# Tuning a minibinder against an ACT domain protein

The target is an ACT domain-containing protein from Candidatus Desantisbacteria, possibly just one domain of it. Its site combines a beta sheet's face and edge with neighbouring helices.

Target sequence: MVNARLGKEVYVETPDEVGMLAKISTVLAGAGINIQAICGYGEGGKAKFRIVTSDNKKTMDTLKPLKFTMKEQEIVFLELEDKTGAISEVCRKLSSEKANLTHIYGTTSSISGKSLLIISSNDNVKIAKLFV

Starting minibinder, 69 residues: SVEEEFEEAMEELKEFARSKGFKIHETDPSFGVPVVIEFGKDSDRKDMEEILEKLISLIFRALRLLRKL

Predicted complex (target, then binder):
Amino acid sequence: MVNARLGKEVYVETPDEVGMLAKISTVLAGAGINIQAICGYGEGGKAKFRIVTSDNKKTMDTLKPLKFTMKEQEIVFLELEDKTGAISEVCRKLSSEKANLTHIYGTTSSISGKSLLIISSNDNVKIAKLFV
Amino acid sequence: SVEEEFEEAMEELKEFARSKGFKIHETDPSFGVPVVIEFGKDSDRKDMEEILEKLISLIFRALRLLRKL
Repeated sequence: MVNARLGKEVYVETPDEVGMLAKISTVLAGAGINIQAICGYGEGGKAKFRIVTSDNKKTMDTLKPLKFTMKEQEIVFLELEDKTGAISEVCRKLSSEKANLTHIYGTTSSISGKSLLIISSNDNVKIAKLFV
Repeated sequence: SVEEEFEEAMEELKEFARSKGFKIHETDPSFGVPVVIEFGKDSDRKDMEEILEKLISLIFRALRLLRKL
């Protein structure tokens, strides 16, 4: 069964320096925070990270001394199952809302062991309702 | 190999995204599938469906790699 829920991510902008992902990961691990999903990429001379954790408030507090620009953003958290027909249905439903999607990435969470699709849109409630 | 198949699928996704004008970012693979796709323009519904299918297939290939380790 495909399962969708609303959630939040921590968005962080940093200098585009080698090892920044490892630095953030190490700091969060030292604070006892599990990372459920993370992506990071460089754009415009900055590194941009999107992080879903077990405790996003604690994540922001823990990273605050590093003085990076941060904010919390609403996302859709979609658990995927590798079943015949399920992938096509997900793709069809999401594509029907193409005007609402802003970005998407995927990950495998070591905590849940399931494939995850992290979706941002202009109307996340509408996106989540596609998979009720 | 499973690793080679993953890399080929990754290149196929990137090539499709560029050819259709989707913005794609590569990320560190340490934490999962190493791509982010941005949708900022009106795009063909079929193209969006195809890139989503490629992305989700890539996620499952990554999961299979993790389960073999």

The binder's second strand pairs with target T102 and I104, while its second helix lies against target I87, C91 and L117. All structures and binding outcomes here are computational predictions, untested by experiment.

## Trial 1: I37V/L52F/I56N

With I37V/L52F/I56N, the predicted verdict for binding is severe impairment. No reliable bound arrangement emerges. Binder I56 normally sits among target L80, I87, V90 and L117, a greasy patch that plausibly disfavors polar asparagine, though the other replacements may contribute. The starting design remains the current lead.

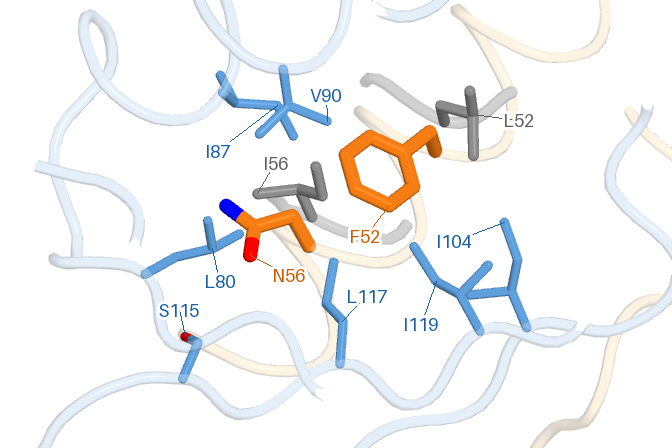
L52F and I56N near target I87, I104 and L117, with old side chains gray, new ones orange and target residues blue. Each close-up shows one of several predicted models, with close polar atoms joined by dashes; the discussion ignores those that don't recur across predictions.

## Trial 2: T27I/E49Q/L52F

The T27I/E49Q/L52F variant is predicted to bind less strongly, and its placement is uncertain. Isoleucine lacks the hydroxyl that binder T27 offers to the backbone of target G40, and phenylalanine may crowd binder L52's spot beside target C91, L94 and I104.

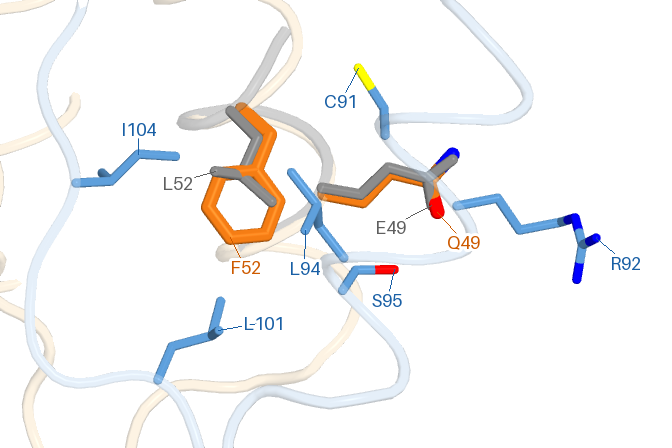
L52F and E49Q beside target C91, R92 and L94.

## Trial 3: K23R/E49V/I59Q

Edited by K23R/E49V/I59Q, the binder is expected to hold the target less strongly. R23 keeps the salt bridge to target E43, and V49 still touches target C91. Q59 trades packing against target L80 and G106 for hydrogen bonds to the T107 and L116 backbone, which may not repay the cost of burying an amide.

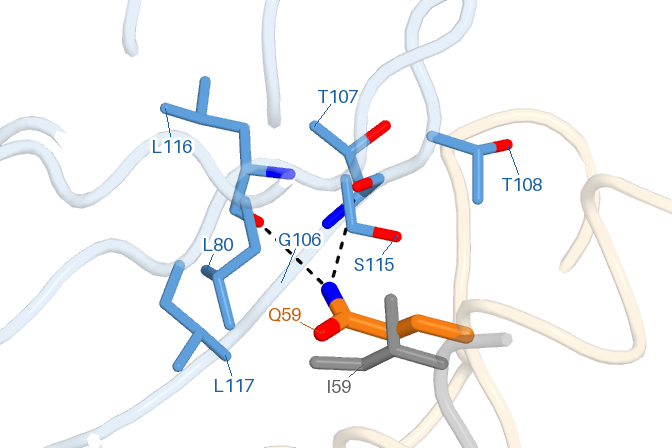
I59Q among target L80, T107 and L116.

## Trial 4: V35A/F60L/R61K

Introducing V35A/F60L/R61K brings a predicted improvement in binding. Binder position 35 only grazes the target, and 61 has no lasting contact, before or after. Where F60 meets target L80, E81, D82 and I87, the smaller leucine keeps only D82. Binder V33 gains packing against target C39 and Y105, hinting at a resettled interface, but no single replacement can be credited. This becomes the current lead.

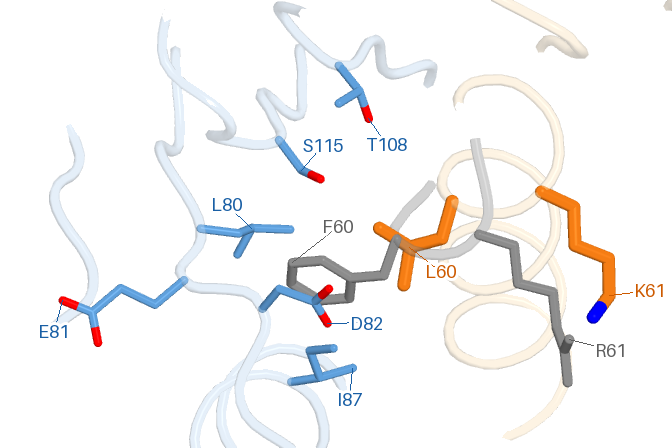
F60L and R61K, shown with target L80, D82 and I87.

## Trial 5: I37Y/F39R

The I37Y/F39R variant is modelled as binding less strongly. Both positions keep their backbone pairing, but R39 gives up phenylalanine's packing against target L101, H103 and I104, instead touching T102 and hydrogen bonding to N100. A charged side chain seems a poor substitute for the ring.

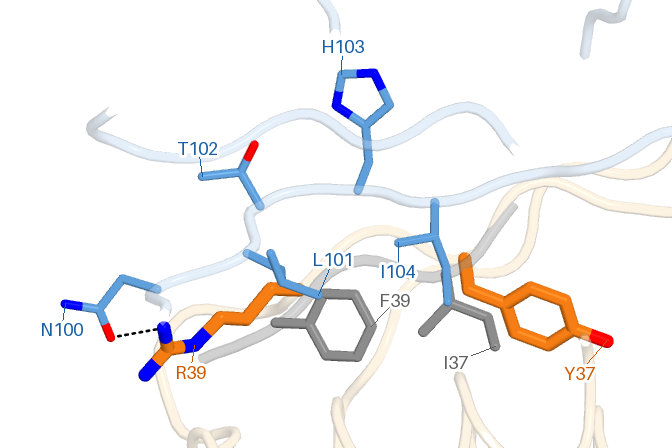
F39R and I37Y along target N100 to I104.

## Trial 6: D28T/V36K/S43N

With D28T/V36K/S43N, the binder is predicted to bind far less strongly, with no convincing docked position. Binder V36 normally rests against target Y41 and Y105. Lysine would bring a positive charge close to target R50, one possible cause.

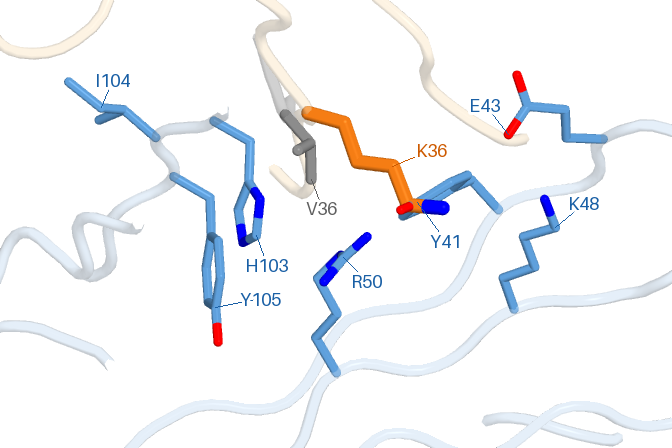
V36K laid onto the earlier design's pose, near target Y41, R50 and Y105.

## Trial 7: K23L/E53D

For K23L/E53D, the computed verdict is a large impairment of binding, and the complex cannot be modelled reliably. Leucine cannot form binder K23's salt bridge with target E43, while aspartate shortens a side chain that lies against target C91. Either could matter.

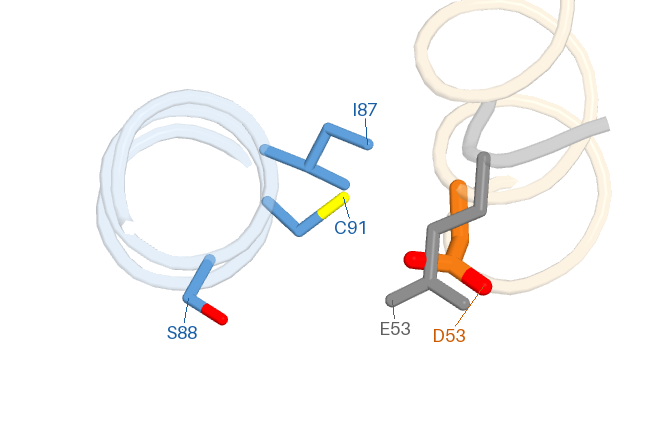
E53D beside target I87, S88 and C91.

## Trial 8: V33P/L52M

The V33P/L52M variant is expected to bind much less strongly. Yet P33 retains target C39 and Y105 and adds G106, while M52 retains target C91 and L94 and adds S95 and I104. These contacts do not explain the loss.

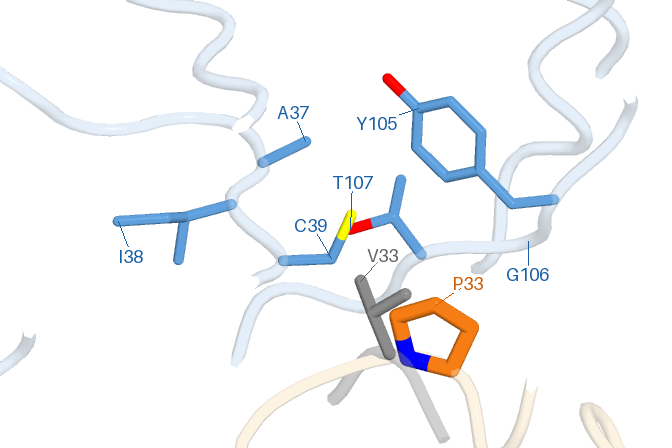
V33P against target C39, Y105 and G106.

## Trial 9: T27L/L60R

After T27L/L60R, the binder is predicted to grip less strongly. L27 still touches target C39 and Y41, and R60 forms a salt bridge with target D82 while leaning on I87. The contacts look favorable, leaving the decline unexplained.

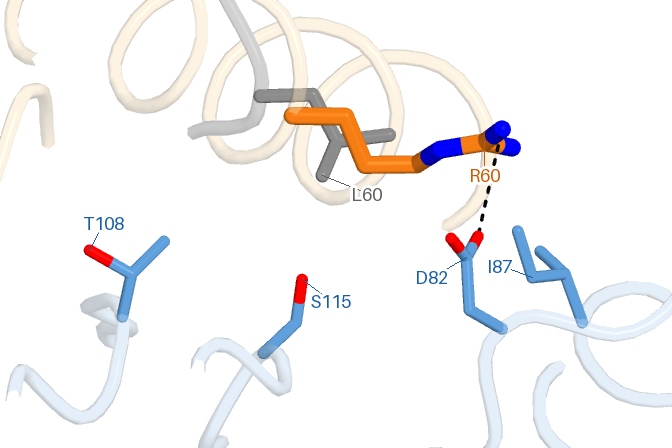
L60R near target D82 and I87.

## Trial 10: H25Y/F31N/I59M

If H25Y/F31N/I59M is introduced, the prediction is sharply impaired binding, without a dependable pose. In the current lead, H25 touches target Y41 and E43, F31 covers target L21 and I38, and I59 meets target G106. Replacing the hydrophobic ring at 31 with a small amide may be part of the cost.

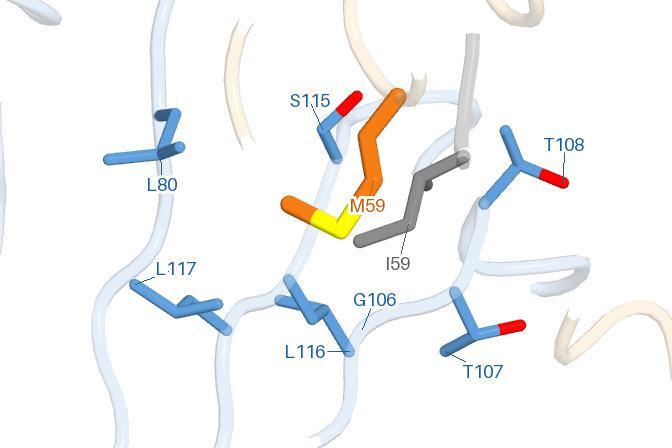
I59M near target L80, G106 and L117.

## Trial 11: E38L/M48L/I56K

The E38L/M48L/I56K variant is predicted to bind far more weakly and cannot be placed with confidence. Lysine at binder position 56 would push a charge among target L80, I87 and L117. That may outweigh any relief from removing binder E38's charge near target E43.

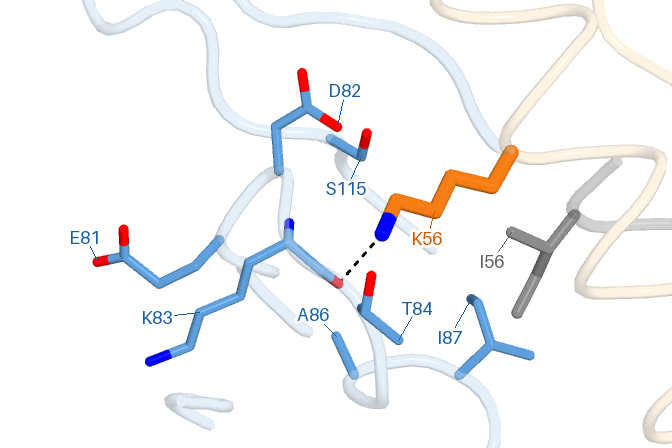
I56K near target E81, D82 and I87.

## Trial 12: K41E/K54E

Edited by K41E/K54E, the binder is expected to bind much more strongly. Neither loop position 41 nor helix position 54 touches the target consistently, before or after, so direct contacts offer no explanation. Elsewhere, binder E53 gains a hydrogen bond to target S88, and binder L52 reaches target L101. The charge reversals might act through overall electrostatics or the binder's own fold. This becomes the current lead.

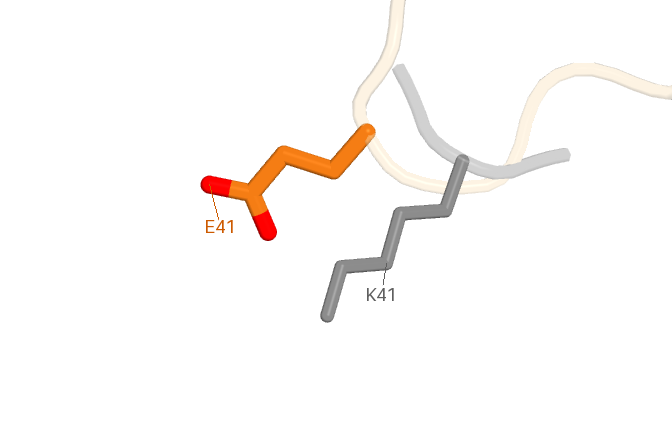
K41E, with the old binder laid onto the new pose and no target residue close enough to draw.

## Trial 13: F22M/F31Y/D42G

With F22M/F31Y/D42G, the predicted verdict for binding is essentially no change. Binder positions 22 and 42 make no lasting target contact. Y31 keeps an aromatic ring against target L21 and I38, though it loses A22 and S25. The current lead stays.

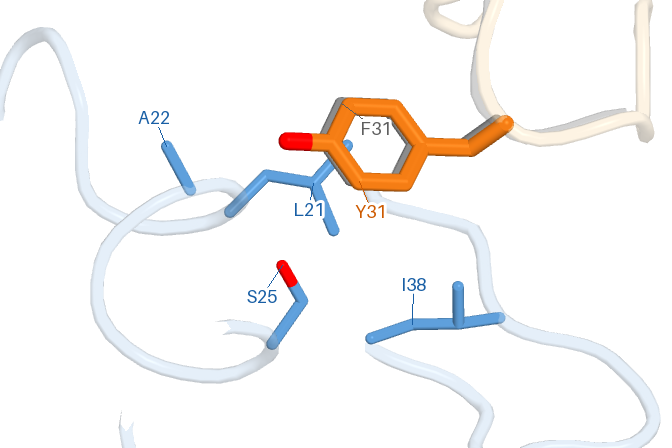
F31Y beside target L21, A22, S25 and I38.

## Trial 14: F22M/F31Y

The F22M/F31Y variant is predicted to bind about as strongly as the current lead, suggesting that D42G matters little in the previous trial. Binder Y31 touches target L21, S25 and I38, so its added hydroxyl seems tolerated. Neither replacement is carried forward.

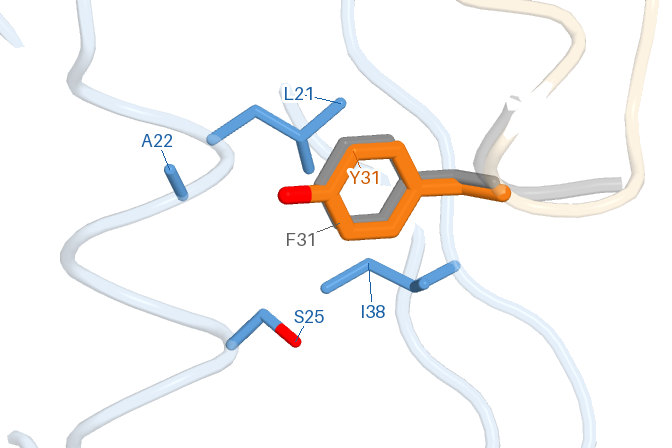
F31Y with target L21, S25 and I38.

## Trial 15: T27Y/I56Y/I59H

Given T27Y/I56Y/I59H, the binder is modelled as binding far less strongly. Y27 only brushes the sheet where threonine nestles against target C39, G40 and Y41. Y56 hydrogen bonds to the backbone of target E81, and H59 to target S115, but both lose target I104. Bulky polar rings may fit these spaces poorly.

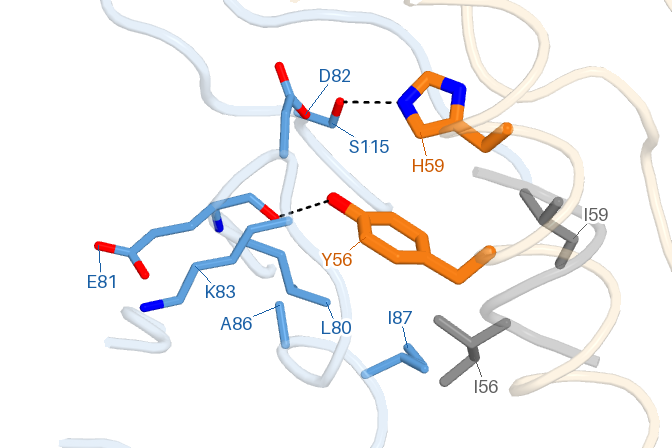
I56Y and I59H among target E81, I87 and S115.

## Trial 16: I37N/E38D

Introducing I37N/E38D greatly impairs predicted binding. N37 loses isoleucine's packing and backbone pairing with target I104. D38 loses glutamate's salt bridge to target R50 and pairs with the backbone of target T102, suggesting that the strand has slipped out of register.

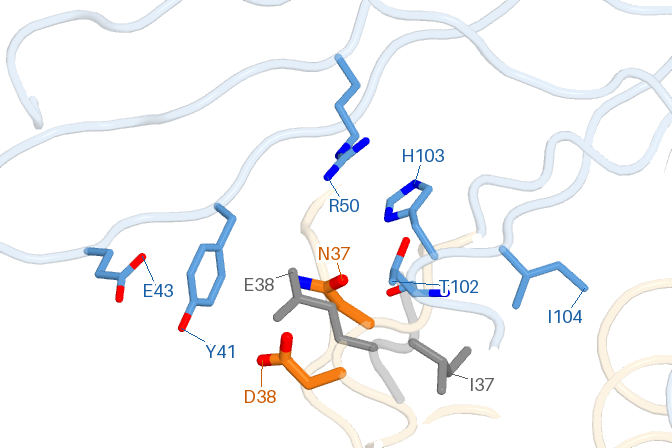
I37N and E38D near target R50, T102 and I104.

## What this target wants

The best design overall comes from trial 12 and carries V35A/K41E/K54E/F60L/R61K. It is predicted to bind far better than the start, with a confidently modelled interface.

Final sequence: SVEEEFEEAMEELKEFARSKGFKIHETDPSFGVPAVIEFGEDSDRKDMEEILEELISLILKALRLLRKL

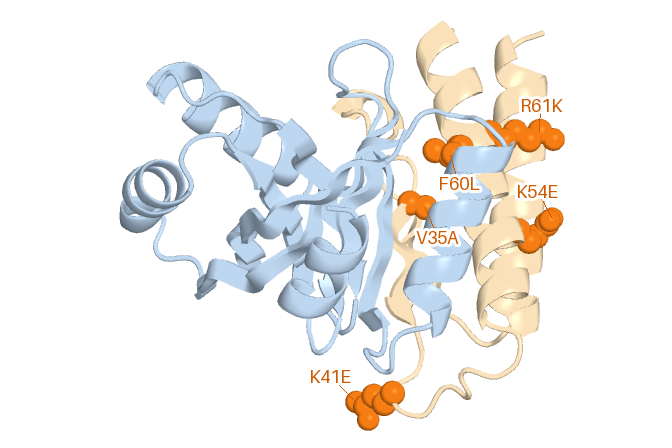
The final complex, with the target pale blue, the binder pale orange and side chains that differ from the start as orange spheres.

Because replacements come in groups, preferences at single positions are inferences. The predictions favor a binder strand with hydrophobic I37 and F39 paired to target I104 and T102, and V36 against target Y41 and Y105. Alongside it, they favor aliphatic L52, I56 and I59 on the binder helix, covering the patch around target I87, L94, I104 and L117.

At the edges, they favor phenylalanine or tyrosine at binder position 31 against target L21 and I38, and a positive side chain at 23 facing target E43. The best design also pairs its E38 with target R50, sets L60 against target D82 and I87, and carries glutamates at 41 and 54, outside the contact surface.

The predictions disfavor variants that put polar, charged or bulkier side chains into the hydrophobic strand and helix positions, even when these make new hydrogen bonds.